Engineer: The target is an MmcQ-like protein from Bacteroidota, and the chain we have may be only one domain of it: MDLCERLPYAEECFPFNEETLVYKIGGKMFALIPLEKNGIIILKHSSESIEELKESHHGISEPAYLSKNHWIQVNTKRHGLHRHIKDWVEMSYNLVVAGLPKKEQQKYLA

Engineer: The binder is an antibody Fv, VH paired with VL, and this starting design is our first reference: VH: QVQLQESGPGLVAPSQSLSITCTVSGFSLTVYAVNWVRQPPGKGLEWLGMILSYGSTYYNSALKSRLSISKDNSKSQVFLKMNSLHTDDTARYYCAREHNDALDYWGQGTTLTVSS VL: DIVLTQSPASLSASVGETVTITCRASGNVYGELAWYQQKQGKSPQLLVYSASKLADGVPSRFSGSGSGTQYSLKINSLQPEDFGSYYCQHAYSEVWTFGGGTKLEIK

Predicted structure:
């Protein structure tokens, strides 16, 4: 959660229910945290490399409720994965920003 | 097939800087982390640092003031720079791919000799 | 930083024997421990990751075990190709360290 709150212009909300914390940028989701599932974060990833990423670490799986071609589920209770979380959150954020209209993108470019 | 290959200067004078290139193939640097490890002659392995998929770096605590790791994803290259070389930096330098929090593929290594 | 202490530092054994190498961590590494084999003049090769999982192509006579601060590599029925140096390495924290190594020699 701390990493998501530190990203420029990130917004948090509960768009589905009280059980899932969602972080958005430009109105689009980039991170989901199921509050009842300890240690789980769901992040967007490029469809071009998502299968290679899932192969690279055992703690990466497919999310139940989102497109498996664009989203990964990360078990942060796997200690080796905590080193990567910062990078994966930032990649998700930047991927979502890159998909916004060009005018909107300029607000969020760092 | 996964491959890593180190290339470096071979011989460098004390106080100068080292620059070694690791060229990789068979995997993406945007997905896999790469680590650097060295081995002085007749001695054990010493972890130097890592660069993660989006560019975060971590370094050996004793060496971090002298180390810099960077990469160019489009060229499939990882770079190790070490400043202020000392004769104790004489070693074989390896790059290795991280998979499941271990180093599953290693380069053949390149030897650096630091001598006046 | 977590210090890994391997024992013994060197070991002589005969083909067919079973040997055990130990790795003790100065703090809990929660099973994030790997073992490597290095034959003279060659790059290290991964044997075990996550304390007990064999890497692809590694013979079943190798096994890893342990938890917390105490880890072991066991080699059943030594073969001629098993002689060389063995290193443990932890991947728990942002700074990784290797053990000091164990040299396994033919008796």
């Amino acid at each position: 959660m701390d990493l998501c709150e530190r990203l420029p212009y990130a917004e948090e909300c509960f768009p589905f229910n009280e059980e899932t914390l969602v972080y958005k940028i430009g109105g689009k989701m980039f991170a989901l945290i199921p509050l009842e599932k300890n240690g789980i974060i769901i992040l967007k990833h490029s469809s071009e490399s998502i299968e290679e990423l899932k192969e690279s670490h055992h703690g990466i799986s497919e999310p139940a409720y989102l497109s498996k071609n664009h989203w990964i589920q990360v078990n942060t209770k796997r200690h080796g994965l905590h080193r990567h979380i910062k990078d994966w959150v930032e990649m998700s954020y930047n991927l979502v920003v890159a998909g916004l209209p060009k005018k909107e993108q300029q607000k969020y470019l760092a | 097939q996964v491959q890593l290959q180190e290339s470096g200067p071979g011989l460098v004078a004390p106080s100068q800087s080292l620059s070694i290139t690791c060229t990789v193939s068979g995997f993406s640097l945007t997905v896999y982390a790469v680590n650097w490890v060295r081995q002085p002659p007749g001695k054990g392995l010493e972890w130097l640092g890592m660069i993660l998929s989006y560019g975060s770096t971590y370094y050996n605590s004793a060496l971090k003031s002298r180390l810099s790791i960077s990469k160019d994803n489009s060229k499939s290259q990882v770079f190790l720079k070490m400043n202020s070389l000392h004769t104790d930096d004489t070693a074989r330098y390896y790059c290795a791919r991280e998979h499941n929090d271990a180093l599953d593929y290693w380069g053949q290594g390149t030897t650096l000799t630091v001598s006046s | 930083d977590i210090v890994l202490t391997q024992s013994p530092a060197s070991l002589s054994a005969s083909v067919g024997e079973t040997v055990t190498i130990t790795c003790r961590a100065s703090g809990n590494v929660y099973g994030e421990l790997a073992w490597y084999q290095q034959k003279q003049g060659k790059s290290p090769q991964l044997l075990v990751y996550s304390a007990s999982k064999l890497a692809d192509g590694v013979p079943s006579r190798f096994s890893g075990s342990g938890s917390g601060t105490q880890y072991s590599l066991k080699i059943n029925s030594l073969q001629p190709e098993d002689f060389g140096s063995y290193y443990c390495q932890h991947a728990y924290s942002e700074v990784w360290t290797f053990g000091g190594g164990t040299k396994l020699e033919i008796k």

Engineer: How does it sit on the target?

Analyst: Residues are numbered sequentially along each chain. Every structure and binding effect we discuss is computed; none has been measured at the bench. In the model, VH covers most of the site. In CDR-H1, Ser28, Val31 and Tyr32 meet target Glu52, Leu53 and Ser56. In CDR-H2, Tyr54, Gly55 and Ser56 gather around target Asp87, while Met50 and Leu52 lie against target Arg83. In CDR-H3, Glu98 and Asp101 form salt bridges with Arg83, and His99 and Asn100 reach the stretch from target Glu55 to His58. VL adds Tyr30 and Tyr92 against target His79, Tyr49 against His58, and Glu94 and Trp96 against Arg83.

Engineer: Start in CDR-H2. True or false: VH Tyr54Phe strengthens binding to the target.

Analyst: False; binding is predicted to get weaker, so the reference stays. Tyr54 packs against target Asp87, Glu90 and Met91, hydrogen-bonds to Asn94, and makes a backbone hydrogen bond to Asp87. The model gives no dependable placement for Phe54. Phe keeps the ring but lacks the hydroxyl, so losing the bond to Asn94 is a likely reason.

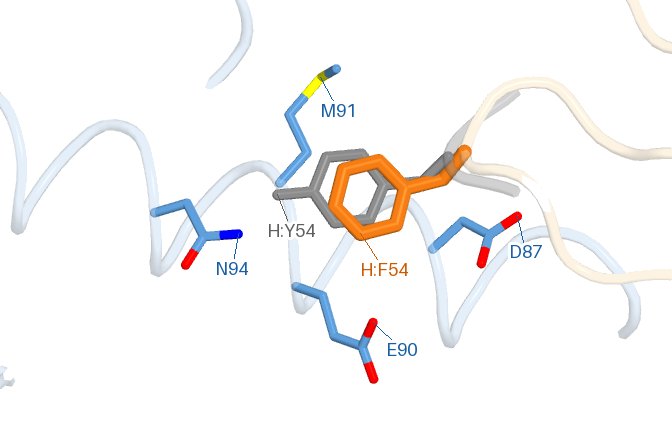
Close-up of VH Tyr54Phe, old side chain gray and new one orange, with target Asp87, Glu90, Met91 and Asn94 in blue. Each close-up shows one of several predicted models, with close polar atoms joined by dashes; the text goes by what most predictions agree on, which may be fewer bonds.

Engineer: Two positions along, does VH Ser56Leu leave binding unchanged?

Analyst: No, binding is predicted to go down, and by a large margin. The reference keeps Ser56, which hydrogen-bonds to target Asp87 through both its backbone and its side chain. The leucine variant has no pose we can trust. Leucine is bulkier and cannot hydrogen-bond through its side chain, which probably suits a spot beside a charged aspartate poorly.

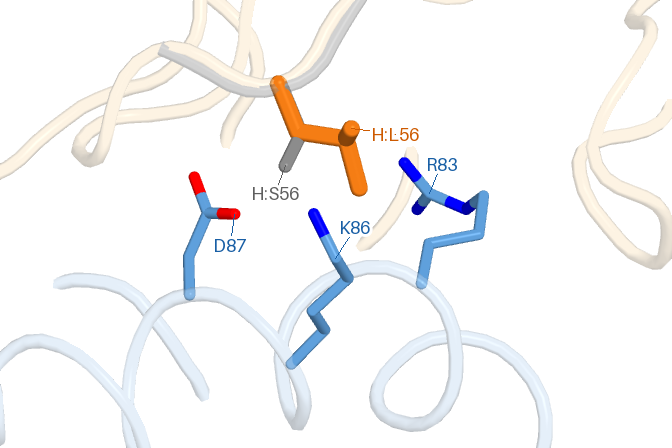
Close-up of VH Ser56Leu, laid onto the earlier design's pose, with target Arg83, Lys86 and Asp87.

Engineer: Over to CDR-L2. What happens to binding of the target when the binder carries VL Ser50Phe?

Analyst: Binding probably stays level, so the mutation is not carried forward. Ser50 only grazes target Arg78, whereas Phe50 is modelled packing against both His58 and Arg78. The extra contact brings no predicted gain, and the contacts alone don't say why.

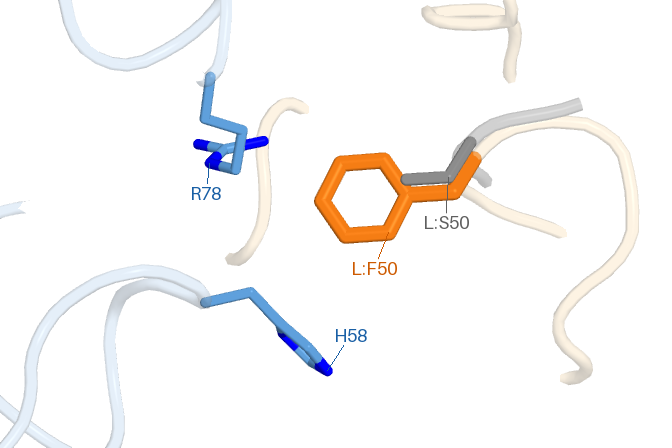
Close-up of VL Ser50Phe with target His58 and Arg78.

Engineer: Back to VH position 54, this time with a positive charge. Does Tyr54Lys raise binding?

Analyst: It doesn't; it is predicted to lower it, and the reference is unchanged. Lysine might look attractive near target Asp87 and Glu90, but the model finds no reliable position for it. It gives up the aromatic ring that packs on Asp87, Glu90 and Met91, and charge attraction apparently doesn't make up for that.

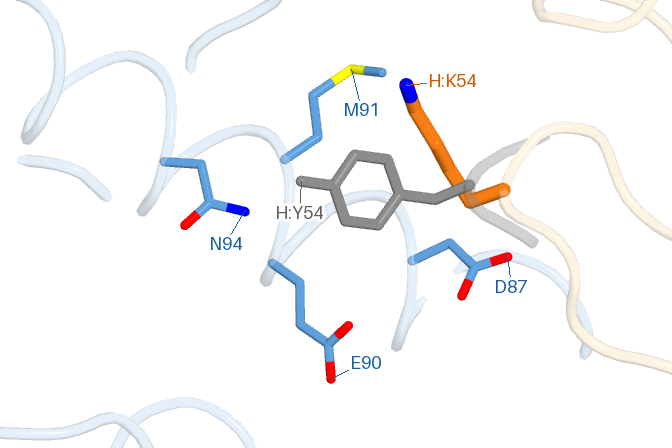
Close-up of VH Tyr54Lys with target Asp87, Glu90, Met91 and Asn94.

Engineer: Is VL Lys53Asn, in CDR-L2, harmful or helpful to the complex with the target?

Analyst: Harmful, according to the prediction, so Lys53 remains. The contacts don't explain it well: Lys53 makes only marginal contact with target His58, and the placement of Asn53 is uncertain. Asparagine is shorter and uncharged, but tying the loss to either property would be a guess.

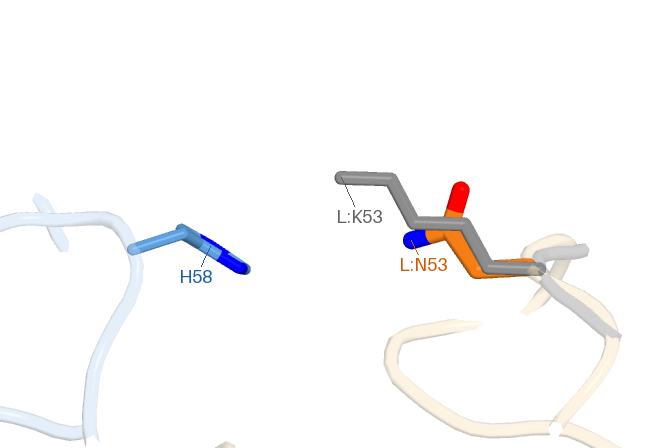
Close-up of VL Lys53Asn with target His58.

Engineer: Position 56 of VH again, now with the side chain removed. True or false: Ser56Gly strengthens binding.

Analyst: False; the predicted binding is weaker, and the reference holds. Glycine has no side chain to replace the serine's hydrogen bond to target Asp87, which is the likeliest reason. The variant's pose is too uncertain to show whether the backbone bond survives. Gly and Leu share that missing side-chain bond, and both are predicted to lose, Leu more heavily.

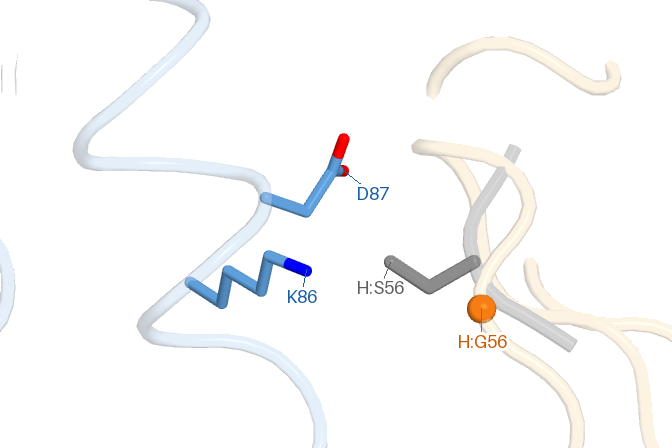
Close-up of VH Ser56Gly with target Lys86 and Asp87.

Engineer: Near the end of CDR-H2, does VH Tyr58Phe leave binding unchanged?

Analyst: No, binding is expected to go down, so Tyr58 stays. In the reference it has only a slight contact with target Arg83, and Phe58 has no well-defined pose. The mutation removes just a hydroxyl, but no hydrogen bond from it to the target is modelled, so the contacts leave the drop unexplained.

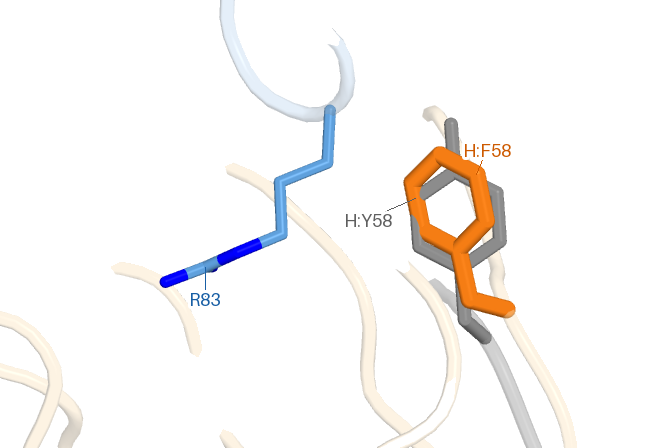
Close-up of VH Tyr58Phe with target Arg83.

Engineer: What happens to binding when the binder carries VL Tyr30Phe, in CDR-L1?

Analyst: Binding probably deteriorates, and the reference is kept. Tyr30 packs against target His79. Phe could in principle stack there too, yet the model doesn't place it with confidence. Again only a hydroxyl is lost, and no target hydrogen bond is assigned to it, so the cause stays open.

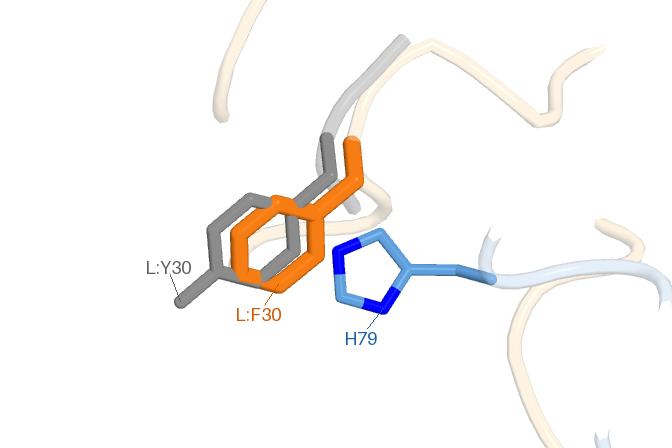
Close-up of VL Tyr30Phe with target His79.

Engineer: One more at VH position 54: say whether Tyr54Val raises binding.

Analyst: It doesn't; it is predicted to lower it greatly, and Tyr54 remains. Valine has neither the ring that covers target Asp87, Glu90 and Met91 nor a group to hydrogen-bond with Asn94, and its pose is unclear. Phe keeps the ring and Lys keeps a polar end, and each is predicted to lose less than Val. That suggests both features of tyrosine matter.

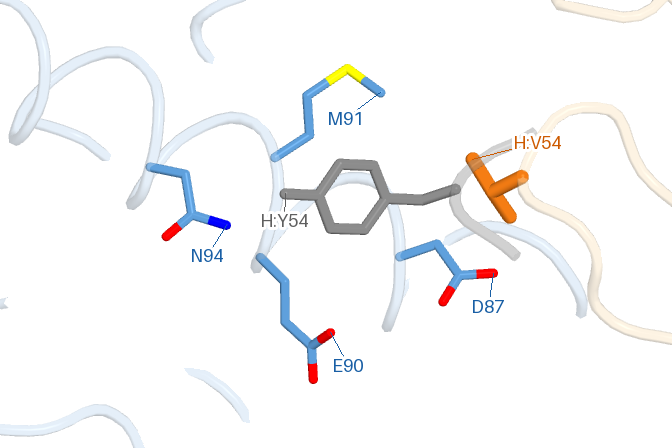
Close-up of VH Tyr54Val with target Asp87, Glu90, Met91 and Asn94.

Engineer: In CDR-H1, is VH Tyr32Trp harmful or helpful to the complex?

Analyst: Helpful, and by a large predicted margin, so this design becomes the new reference. Tyr32 packs on target Glu52 and Ser56. Trp32 keeps those contacts, adds Glu55, and gains a hydrogen bond to Glu52. A larger aromatic side chain that can also hydrogen-bond plausibly suits this acidic, polar patch.

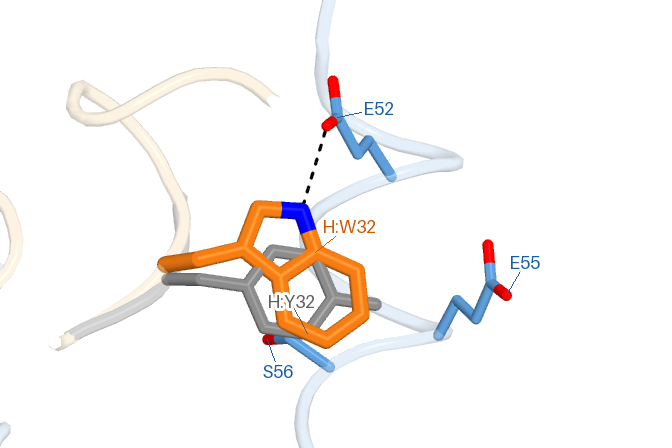
Close-up of VH Tyr32Trp with target Glu52, Glu55 and Ser56.

Engineer: With Trp32 in place, true or false: VL Tyr92Val, in CDR-L3, strengthens binding.

Analyst: False; binding is predicted to weaken, and the Trp32 design remains the reference. Val92 still touches target His79, as Tyr92 does, but nearby VL Glu94 no longer packs on Arg83. A small aliphatic side chain offers less surface than an aromatic one, which may account for part of the loss.

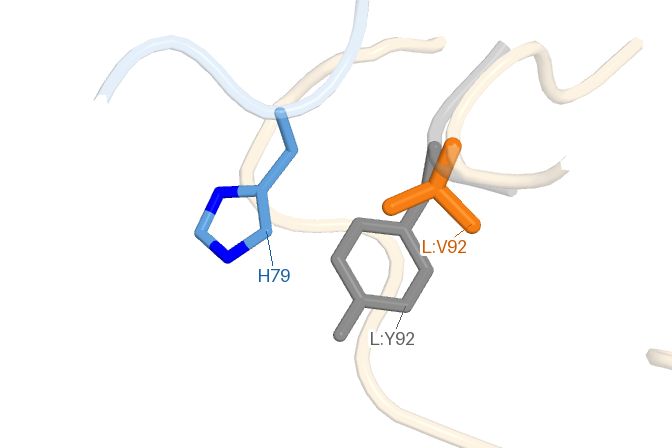
Close-up of VL Tyr92Val with target His79.

Engineer: Does VH Trp32Phe leave binding unchanged?

Analyst: No, binding is predicted to go down sharply, so Trp32 stays. It hydrogen-bonds to target Glu52 and packs on Glu52, Glu55 and Ser56. Phe is aromatic but smaller, and its side chain cannot hydrogen-bond. Losing the bond to Glu52 is a reasonable explanation, though Phe32 has no trustworthy pose to confirm it.

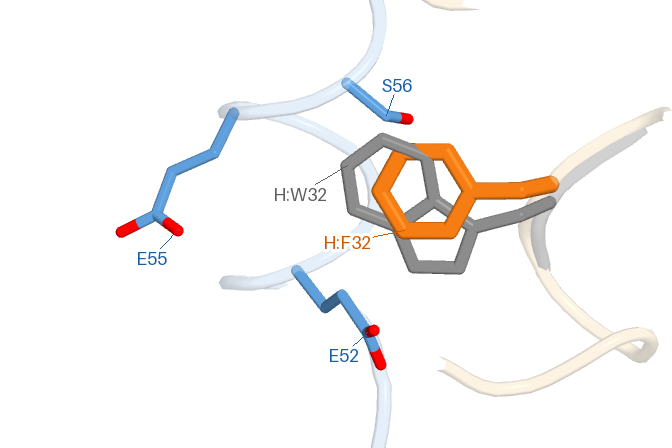
Close-up of VH Trp32Phe with target Glu52, Glu55 and Ser56.

Engineer: Now CDR-H3. What happens to binding when the binder carries VH Asp101Tyr?

Analyst: Binding probably deteriorates, and heavily, so Asp101 is retained. In the current reference it forms a salt bridge with target Arg83 and hydrogen-bonds to His57. Tyr101 touches more of the target, packing on His57, His58, Arg78, Gly80 and Leu81 and bonding to the backbone of His58, but the salt bridge is gone. Removing a negative charge from a site rich in arginine and histidine likely costs more than the added contact returns.

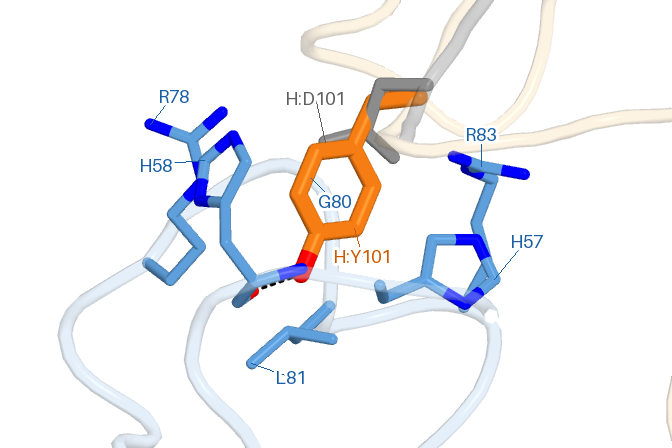
Close-up of VH Asp101Tyr with target His57, His58, Arg78, Gly80, Leu81 and Arg83.

Engineer: Back to VL position 30, now on the Trp32 background. Does Tyr30Gln raise binding?

Analyst: It doesn't; predicted binding is flat, and the reference is unchanged. Gln30 loses the packing on target His79 and settles on no steady partner, and VL Glu32 drops its salt bridge with Arg78. The contacts don't explain why that costs nothing. Phe30 is predicted to lose, but on the earlier background, so the two aren't strictly comparable.

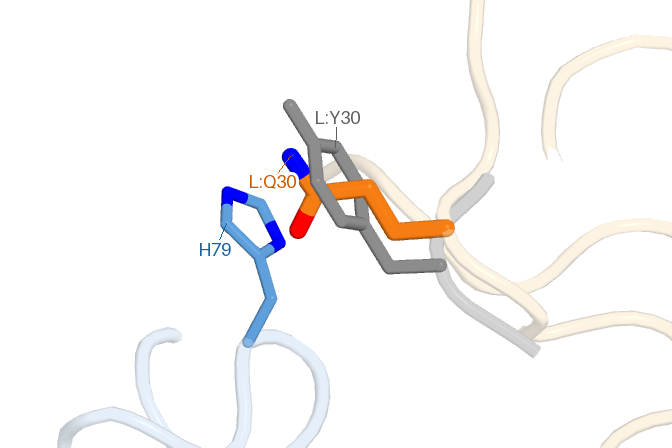
Close-up of VL Tyr30Gln with target His79.

Engineer: Is VH Asp101Glu harmful or helpful?

Analyst: Helpful; it is predicted to bind better, and it becomes the new reference alongside Trp32. Glu101 keeps the hydrogen bond to target His57 and packs on Gly80, though the modelled salt bridge with Arg83 disappears. VL Glu32 trades its salt bridge with Arg78 for contact with Gly80, including a hydrogen bond to its backbone, and VL Glu94 stops packing on Arg83. With contacts both gained and lost, the safest inference is that a longer acid keeps the useful negative charge while fitting differently.

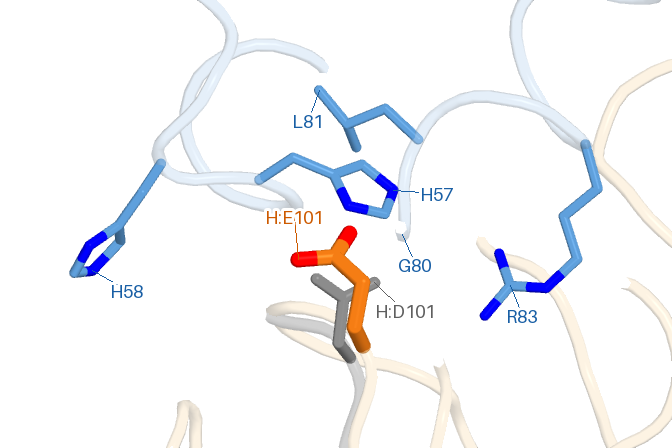
Close-up of VH Asp101Glu with target His57, His58, Gly80, Leu81 and Arg83.

Engineer: On that reference, true or false: VL Tyr92Phe strengthens binding.

Analyst: False; binding is predicted to be essentially unchanged, so Tyr92 stays. Phe92 packs on target His79 just as Tyr92 does. The hydroxyl seems dispensable here, and the aromatic ring is probably the part that counts.

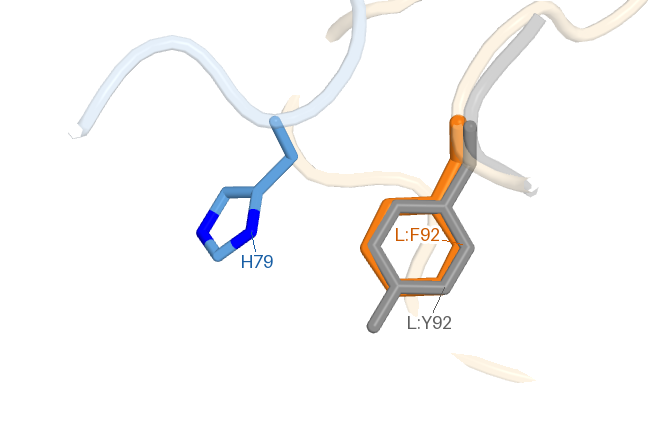
Close-up of VL Tyr92Phe with target His79.

Engineer: So which design comes out on top?

Analyst: The one carrying VH Tyr32Trp and VH Asp101Glu, predicted to bind far better than the starting design, with moderate confidence in its modelled interface: VH: QVQLQESGPGLVAPSQSLSITCTVSGFSLTVWAVNWVRQPPGKGLEWLGMILSYGSTYYNSALKSRLSISKDNSKSQVFLKMNSLHTDDTARYYCAREHNEALDYWGQGTTLTVSS VL: DIVLTQSPASLSASVGETVTITCRASGNVYGELAWYQQKQGKSPQLLVYSASKLADGVPSRFSGSGSGTQYSLKINSLQPEDFGSYYCQHAYSEVWTFGGGTKLEIK

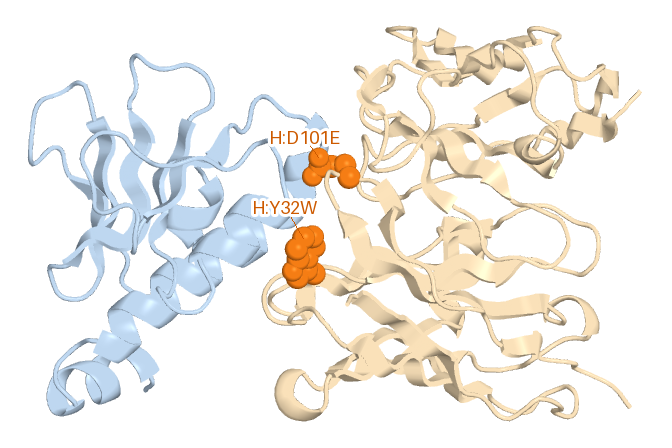
The whole final complex, target pale blue and binder pale orange, with the side chains that differ from the start shown as orange spheres.

Engineer: What does this target want from a binder?

Analyst: The predictions favor VH carrying most of the interface. At position 32, facing target Glu52, Glu55 and Ser56, they favor a large aromatic that can hydrogen-bond: Trp beats both Tyr and Phe. At 54, beside Asp87, Glu90, Met91 and Asn94, they favor Tyr, with its ring and its hydroxyl; Phe, Lys and Val all fall short. At 56, they favor a small side chain that hydrogen-bonds to Asp87, so avoid Leu and Gly.

At VH 101, near His57, Gly80 and Arg83, keep an acid, preferably Glu, and avoid Tyr, even though it makes more contacts. On VL, position 92 wants an aromatic against His79: Phe matches Tyr, while Val loses. Position 30 is less clear, since Phe loses on one background and Gln holds level on another. VH Tyr58 and VL Lys53 are best left alone, for reasons the contacts don't reveal. VL Ser50 tolerates Phe without benefit, a reminder that more contact is not, by itself, predicted to mean better binding.